# Antibody replacements at the surface of YojE

A proline set between a histidine and an arginine marks the site where this antibody Fv meets its target, YojE from Bacillus. The structures here are computer models, and every effect on binding is predicted from them rather than measured.

Target sequence, possibly a single domain of YojE: MADELELFQAYKTLWKNRTMEGEGREALHQAVDDELNDLGTHPRLRKTKHEKYYQSIRRIVNSQLESEMKLKLIECHTERLELLTNEESRE

Starting design: VH: QVQLVQSGAEVKKPGASVKVSCKAFGYTFIYHAIHWVRQAPGQGLEWVGWIDPYNGGTNYAQKFQGRVTMTRDTSISTAYMELSRLRSDDTAVYYCARGHSSLKGFNIWGQGTMVTVSS VL: DIQMTQSPSSVSASVGDRVTIACRASESISLAVNWYQQRPGKAPQLLIYAASNLRSGVPSRFSGSGSGTDFTLTINSLQPEDFATYYCQQAKLDTDTFGGGTKLEIK

Backbone model:
């Protein structure tokens, strides 16, 4: 519960010019899913989930977050990538 | 399981409008663009335009600019194409198709909707 | 708008033949060409994307090549189920354009 609020707040600090709605784990999952699906980019120009994952991990690693928080965000992105990839493979 | 299901055939008079629906099943609707492609009897494929279901953004072929409107309702995973001021050369099968960013092609197609425009 | 010129418009061939279909773009589109097969009365189906990549489940007798403005679809050892109409599609930017189609008929 407290970890979920902290995690989404940490995620928000990775972005300088974005406003993100909601709180907690559902909001974090939606934001990460939107990021990994590259939904803010024109559909013709969207990168793959795996390319976005690489960019996201780079952003987290290069941030000023504490190491434990970086690990939690990397785990979150990894779990969401696996879930999104499994959904796509069932198509 | 992944499929696009379109509304039924339509018969219209010149000057009328038609609205075709395309309902998505088995995937997350907002993750993929929906394209519309038509085919007149005995003719080739003609791209009409696309809609991004995430934000509602559209892009239309120049030929249809001003006569076509594409919309969607994310609550029911459905895209719509409305073509106005119909004329006889709009008689065609209208397909919706899902774009796939990883594949860069239309990997899922609806069954098609026949629109007949006759006086 | 990018024009796609497809040739030939039709071809008659026998089972076992090799068939090549050409598509030319009015300007360079790098590798942004897709190929579709359409059987009579059916929706088109994606065969090849990004000029040369086979969609999963497409037989290896189909191949695509080319870059820039000149692209080809080749069917090696034609089978009875390959008699259909084939379309190229440019997918580079804001709009798509299909070629005029090539009807492949049994001789």

The prefixes H: and L: mark the antibody's heavy and light chains, and residues without a prefix belong to the target. Numbering runs sequentially along each chain and follows no antibody convention. Each candidate is made from the best design so far, the incumbent, and compared with it.

## 1. H:histidine 100 to aspartate

H:His100, in CDR-H3, only grazes Glu88. If aspartate here is the only difference from the starting design, does binding remain the same?

Result: Yes, predicted binding is about the same, and the starting design stays the incumbent. The aspartate has no stable target contact, and the histidine probably offers little to lose at this stage.

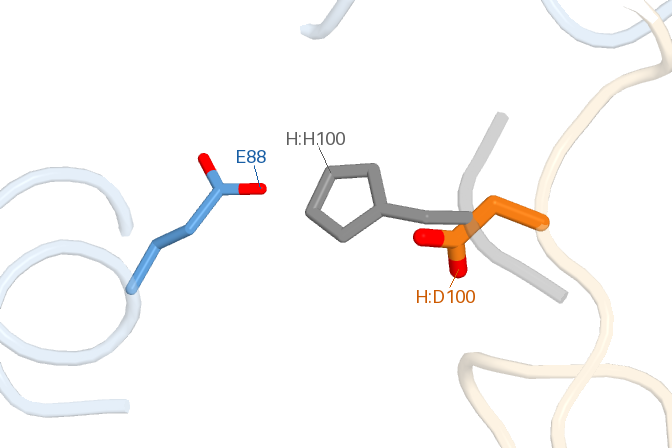
H:histidine 100 to aspartate near Glu88, with the old side chain in gray, the new one in orange and the target in blue. In every panel, a dashed line is a polar contact in that particular model; the text goes by what most predictions agree on, which may be fewer bonds.

## 2. H:tyrosine 31 to histidine

H:Tyr31, in CDR-H1, rests against Asn37, Leu39 and Leu84. Briefly, what does histidine do to binding?

Result: It impairs predicted binding and is dropped. The model cannot place this candidate reliably, so its contacts are unknown. A smaller, more polar ring may suit the target's leucines less well.

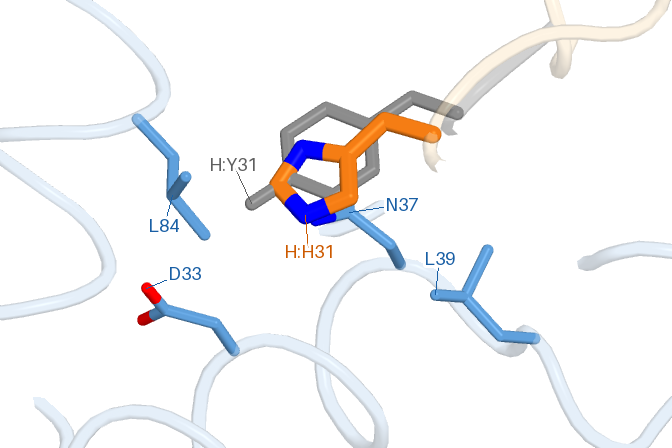
H:tyrosine 31 to histidine, with Asp33, Asn37, Leu39 and Leu84.

## 3. L:alanine 91 to isoleucine

L:Ala91, in CDR-L3, hydrogen-bonds to Arg44 through its own backbone. Is binding gained or reduced with isoleucine?

Result: Gained, by prediction, and this candidate becomes the incumbent. The isoleucine keeps the backbone bond and also presses against Arg44. Arginine has a hydrocarbon stem beneath its charged tip, so a larger nonpolar neighbor plausibly helps.

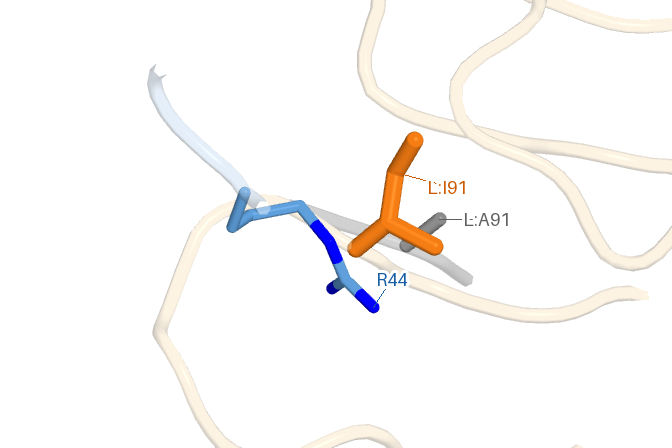
L:alanine 91 to isoleucine beside Arg44.

## 4. H:arginine 98 to tyrosine

H:Arg98, in CDR-H3, forms a salt bridge with Glu91. Can the tyrosine variant out-bind the incumbent?

Result: No, it is predicted to fall short, and arginine stays. The tyrosine merely brushes Glu91. The backbone bond from L:Leu93 to Arg44 and the packing of L:Asp94 against His42 also disappear. Losing the charge pair is the likeliest cost, perhaps compounded by these light-chain changes.

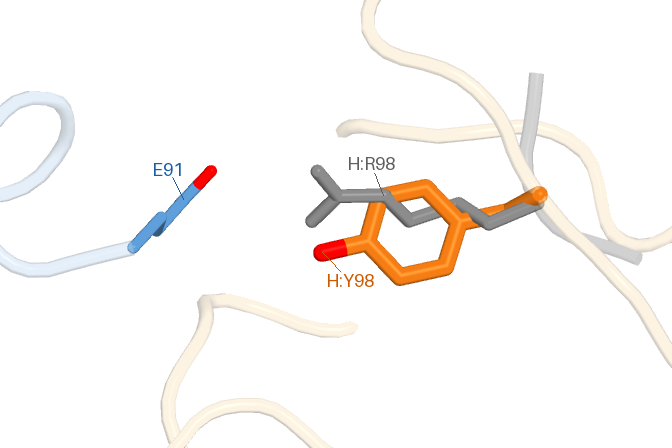
H:arginine 98 to tyrosine beside Glu91.

## 5. H:glycine 99 to aspartate

H:Gly99, in CDR-H3, makes no lasting contact with the target. With aspartate as the only difference, does binding remain the same?

Result: No, it is predicted to increase, and the replacement is carried forward. H:Asp99 forms a salt bridge with Arg44. Elsewhere, H:Ile30 settles against Leu39, and H:Ser102 hydrogen-bonds to the backbone of Arg46. The new charge pair probably helps, and replacing a flexible glycine may also steady the loop.

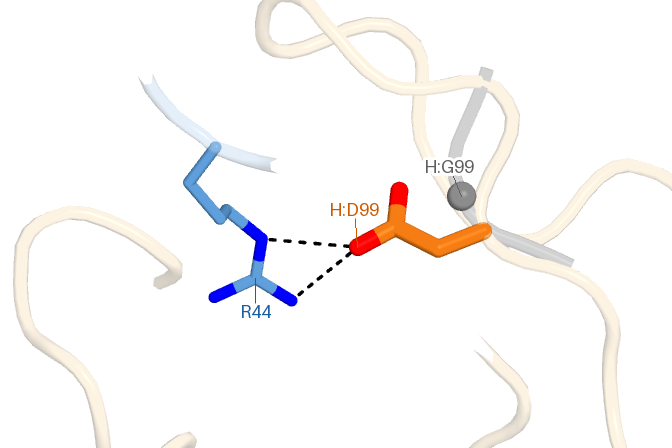
H:glycine 99 to aspartate beside Arg44.

## 6. H:tyrosine 54 to phenylalanine

H:Tyr54, in CDR-H2, lies against Leu39. In short, how does phenylalanine affect binding?

Result: It has no appreciable predicted effect, so the incumbent stands. The ring still meets Leu39 and also touches Asp34, suggesting that the tyrosine hydroxyl contributes little.

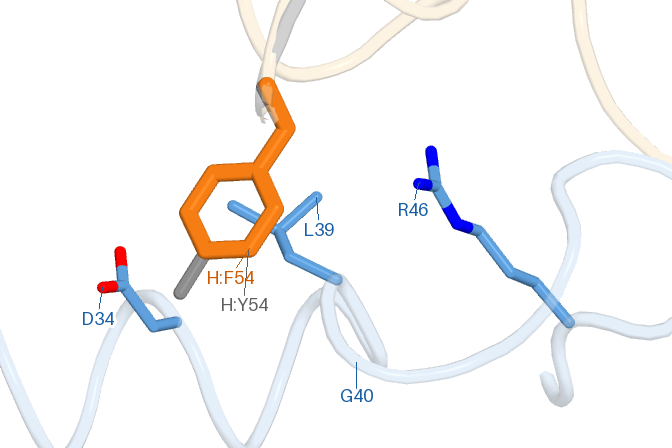
H:tyrosine 54 to phenylalanine, with Asp34, Leu39, Gly40 and Arg46.

## 7. L:lysine 92 to leucine

L:Lys92, in CDR-L3, has no consistent partner on the target. Is binding gained or reduced with leucine?

Result: Neither; computed binding is essentially unchanged, and lysine stays. The leucine finds no partner either, which may explain the tie. Elsewhere, H:Leu103 comes to rest on Arg44, while H:Ser102 loses its bond to Arg46.

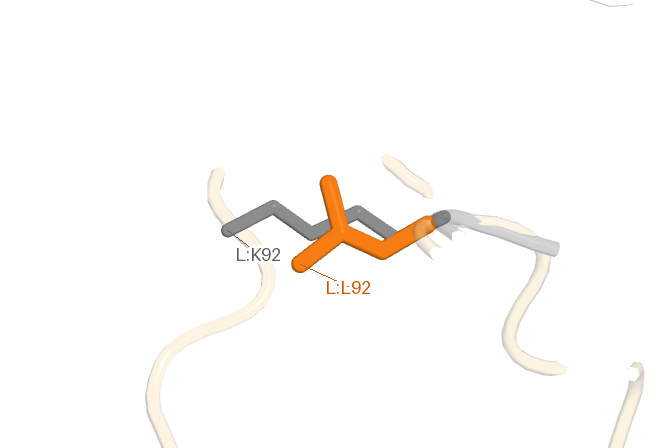
L:lysine 92 to leucine, with no target residue near enough to draw.

## 8. H:aspartate 99 to tyrosine

H:Asp99 pairs its charge with Arg44. Can a candidate with tyrosine here out-bind the incumbent?

Result: No, the prediction is a tie, and aspartate is retained. The tyrosine packs against Arg44, and H:Lys104 gains a hydrogen bond to that arginine's backbone. The H:Ser102 bond to Arg46 and the L:Ile91 packing on Arg44 are lost. Aromatic rings can associate favorably with arginine, which may make up for the missing salt bridge.

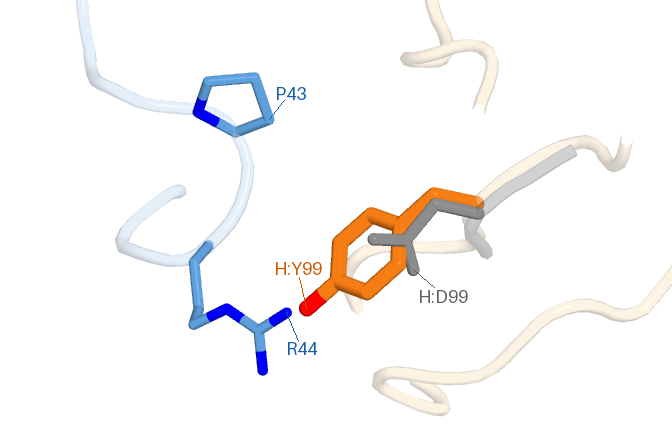
H:aspartate 99 to tyrosine, with Pro43 and Arg44.

## 9. H:leucine 103 to isoleucine

In the incumbent, H:Leu103 of CDR-H3 has no stable target contact. If isoleucine is the only change, does binding remain the same?

Result: No, modelled binding increases, making this the new incumbent. The isoleucine has no stable contact either, but its neighbors rearrange. H:His100 hydrogen-bonds to Glu88, and H:Lys104 lies against Arg44 and bonds to the backbone of Arg46. Meanwhile, H:Ser102 and the H:Tyr31 backbone give up their bonds to Arg46. The benefit seems indirect: isoleucine branches closer to the backbone and may favor a different loop shape.

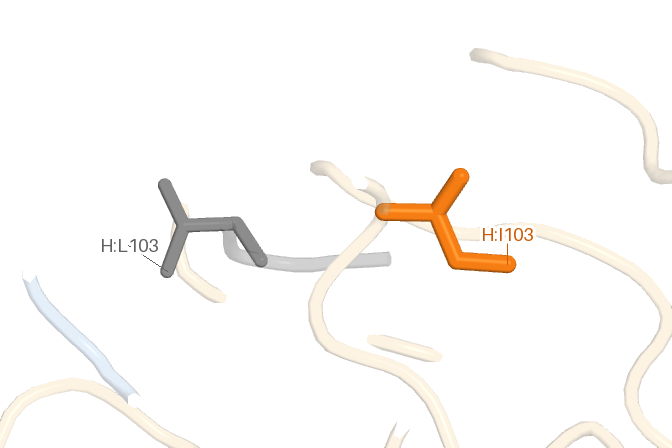
H:leucine 103 to isoleucine, with the old binder overlaid on the new pose and no target residue near enough to draw.

## 10. H:tyrosine 31 to glutamine

H:Tyr31 spans Asn37, Leu39 and Leu84. Briefly, what does glutamine mean for binding?

Result: Predicted binding suffers, so tyrosine stays. The glutamine keeps the Asn37 contact but leaves the leucines. New hydrogen bonds to Arg46, from its backbone and from H:Ser101, do not compensate. Together with the histidine candidate, this suggests that the patch prefers a large, mostly nonpolar ring.

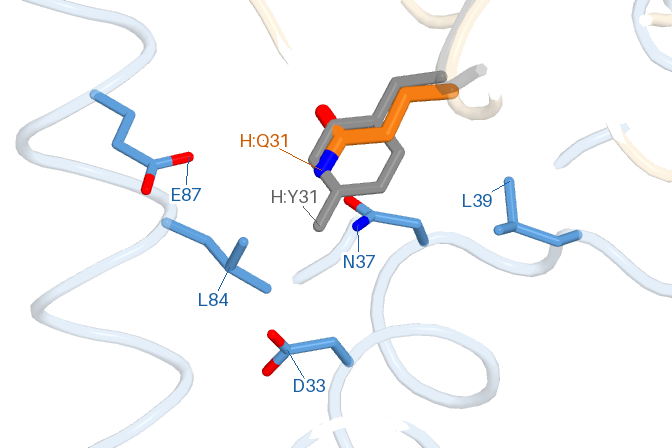
H:tyrosine 31 to glutamine, with Asp33, Asn37, Leu39, Leu84 and Glu87.

## 11. H:aspartate 99 to leucine

H:Asp99 still holds its salt bridge with Arg44. Is binding gained or reduced with leucine?

Result: Reduced, in the model, and the incumbent holds. The leucine contacts Pro43 instead. Aspartate offers Arg44 a charge and tyrosine offers it a ring, so leucine probably loses by offering neither.

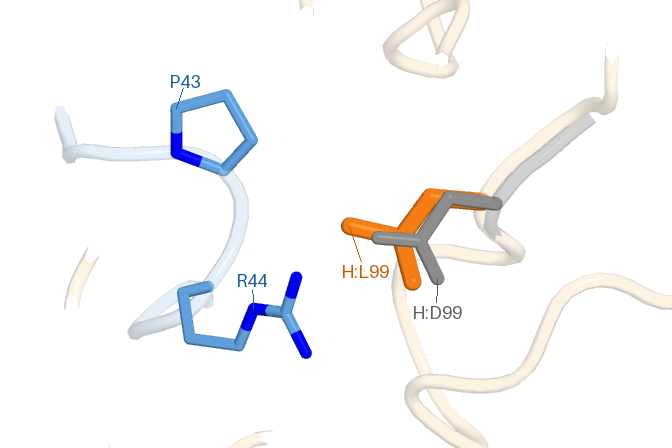
H:aspartate 99 to leucine, with Pro43 and Arg44.

## 12. H:tyrosine 27 to glycine

H:Tyr27, in CDR-H1, makes only glancing contact with Glu91 in the incumbent. Can the glycine variant bind more tightly?

Result: No, it is expected to fall short and is set aside. Glycine also skims Glu91, and H:Tyr31 even gains hydrogen bonds to Asn37 and, through its backbone, Arg46. The contacts do not explain the decline; the ring may support the loop's own shape.

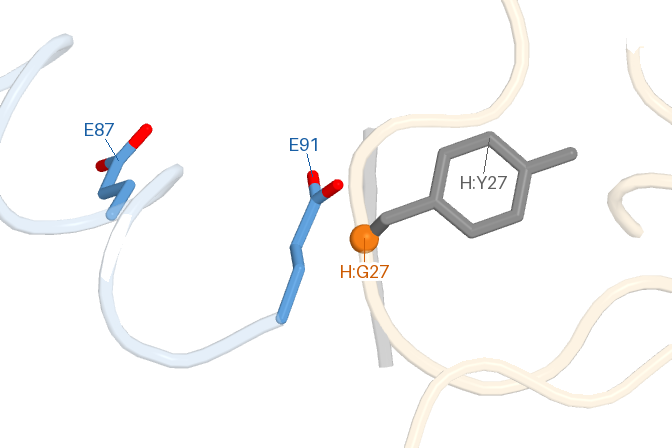
H:tyrosine 27 to glycine, with Glu87 and Glu91.

## 13. L:isoleucine 91 to alanine

L:Ile91 leans on Arg44. If a return to alanine is the only difference, does binding remain the same?

Result: Yes, it is predicted to stay about level, and isoleucine is kept. The backbones of L:Ala91 and L:Leu93 bond to Arg44, and that of H:Tyr31 bonds to Arg46. Isoleucine's earlier advantage appears to depend on context, perhaps mattering less now that H:Asp99 and H:Lys104 also engage Arg44.

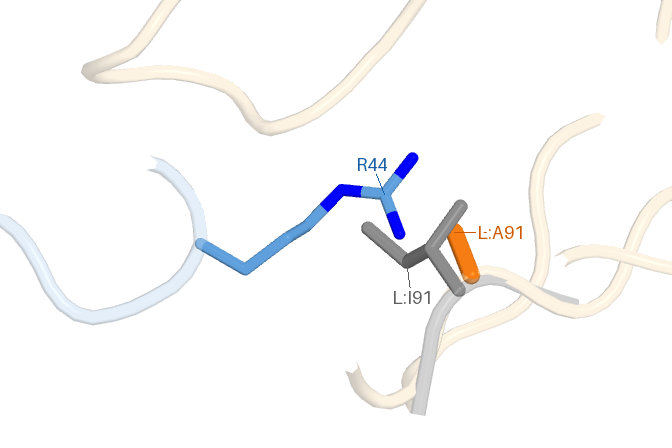
L:isoleucine 91 to alanine beside Arg44.

## 14. H:aspartate 52 to glutamine

H:Asp52, in CDR-H2, touches Pro43 and forms a salt bridge with Arg46. In brief, what does glutamine do to binding?

Result: It weakens computed binding and is not kept. The glutamine still touches Pro43 and hydrogen-bonds to Arg46, which also gains a bond from the H:Tyr31 backbone. These neutral bonds apparently cannot stand in for the charge pair.

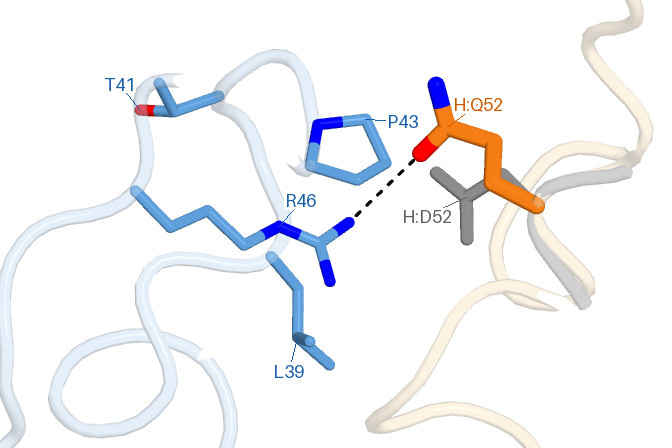
H:aspartate 52 to glutamine, with Leu39, Thr41, Pro43 and Arg46.

## 15. L:leucine 93 to phenylalanine

L:Leu93, in CDR-L3, hardly reaches Arg44 in the incumbent. Is binding gained or reduced with phenylalanine?

Result: Neither; the prediction is about the same, and leucine remains. Contact with Arg44 is still marginal, although the H:Tyr31 backbone gains a bond to Arg46. The larger side chain probably finds little extra target surface to cover.

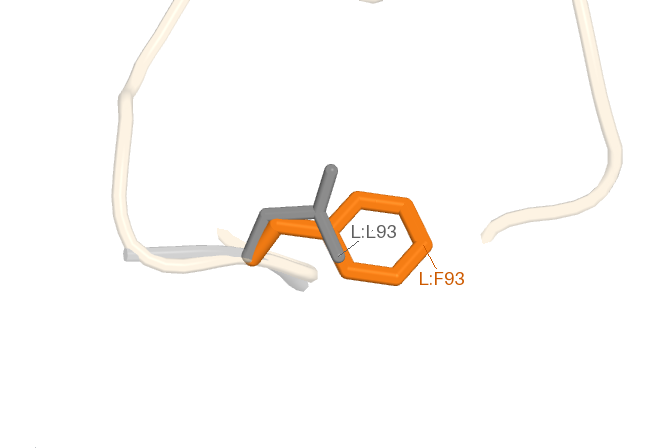
L:leucine 93 to phenylalanine, with no target residue near enough to draw.

## 16. H:tyrosine 54 to asparagine

H:Tyr54 sits against Leu39. Can the asparagine variant out-bind the incumbent?

Result: No, they tie in predicted binding, and the incumbent stays. Asparagine maintains the Leu39 contact. H:Tyr31 leaves Leu84, packs against Asp34 and hydrogen-bonds to Gln30 and Asp34. With phenylalanine also tolerated, this position seems able to meet Leu39 with or without a ring.

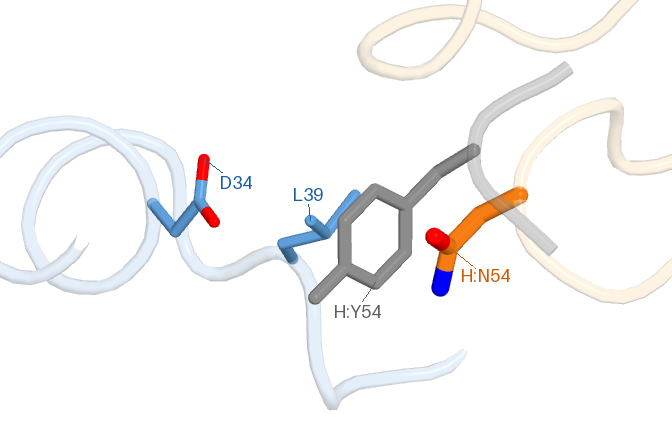
H:tyrosine 54 to asparagine, with Asp34 and Leu39.

## 17. H:alanine 33 to leucine

H:Ala33, in CDR-H1, contacts Pro43. If leucine is the only difference, does binding remain the same?

Result: No, it is predicted to decrease sharply, and alanine stays. Leucine still touches Pro43, and the L:Leu93 backbone regains its bond to Arg44, but H:Trp50 loses its packing against His42. The added bulk probably crowds a close fit around the proline.

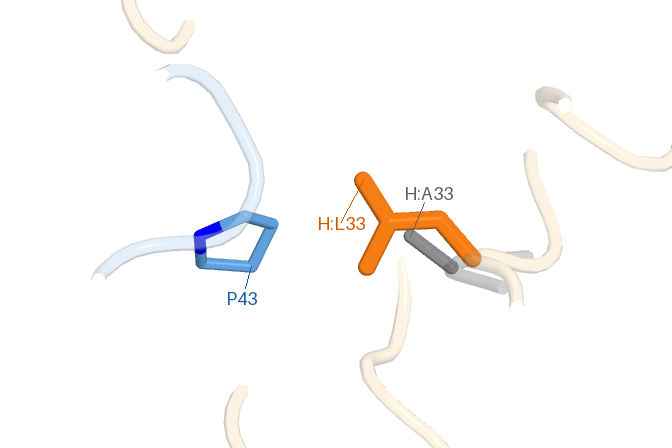
H:alanine 33 to leucine beside Pro43.

## The best design

Candidate 9 ranks highest, with far better predicted binding than the start and a confidently modelled interface. It carries L:alanine 91 to isoleucine, H:glycine 99 to aspartate and H:leucine 103 to isoleucine.

Final design: VH: QVQLVQSGAEVKKPGASVKVSCKAFGYTFIYHAIHWVRQAPGQGLEWVGWIDPYNGGTNYAQKFQGRVTMTRDTSISTAYMELSRLRSDDTAVYYCARDHSSIKGFNIWGQGTMVTVSS VL: DIQMTQSPSSVSASVGDRVTIACRASESISLAVNWYQQRPGKAPQLLIYAASNLRSGVPSRFSGSGSGTDFTLTINSLQPEDFATYYCQQIKLDTDTFGGGTKLEIK

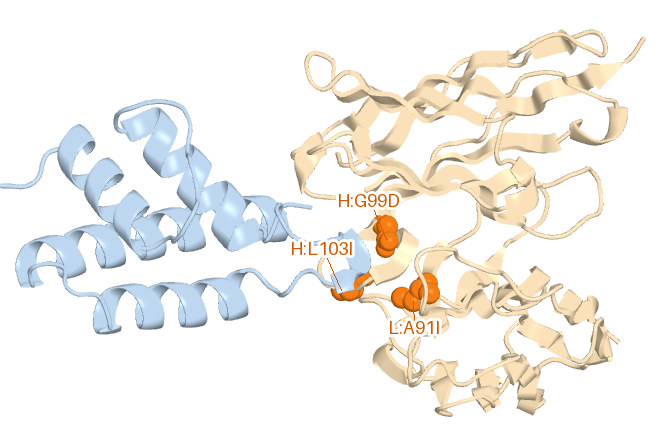
The whole final complex, with the target in pale blue, the binder in pale orange and the side chains that differ from the start as orange spheres.

## What YojE wants from a binder

The predictions favor complementary charges: H:Asp52 for Arg46, H:Arg98 for Glu91 and H:Asp99 for Arg44, although tyrosine matches H:Asp99 in the one setting tried. Arg44 also pairs with L:Asp96 and is flanked by H:Lys104 and L:Ile91, whose edge over alanine fades in the later design.

For packing, they favor a large aromatic side chain, H:Tyr31, across Asn37, Leu39 and Leu84, and a small one, H:Ala33, against Pro43. H:Trp50 covers His42 and Pro43, but like L:Asp96 and H:Lys104 it is never varied, so its contribution is untested. H:Tyr27 and H:Ile103 are preferred despite little direct contact, possibly because they shape their loops. H:Tyr54, L:Lys92 and L:Leu93 tolerate the replacements tried, as does H:His100 before it bonds to Glu88.

The predictions argue against neutralizing H:Asp52 or H:Arg98, or trading H:Asp99 for leucine, H:Tyr27 for glycine or H:Tyr31 for a smaller polar residue. Above all, they argue against adding bulk at H:Ala33.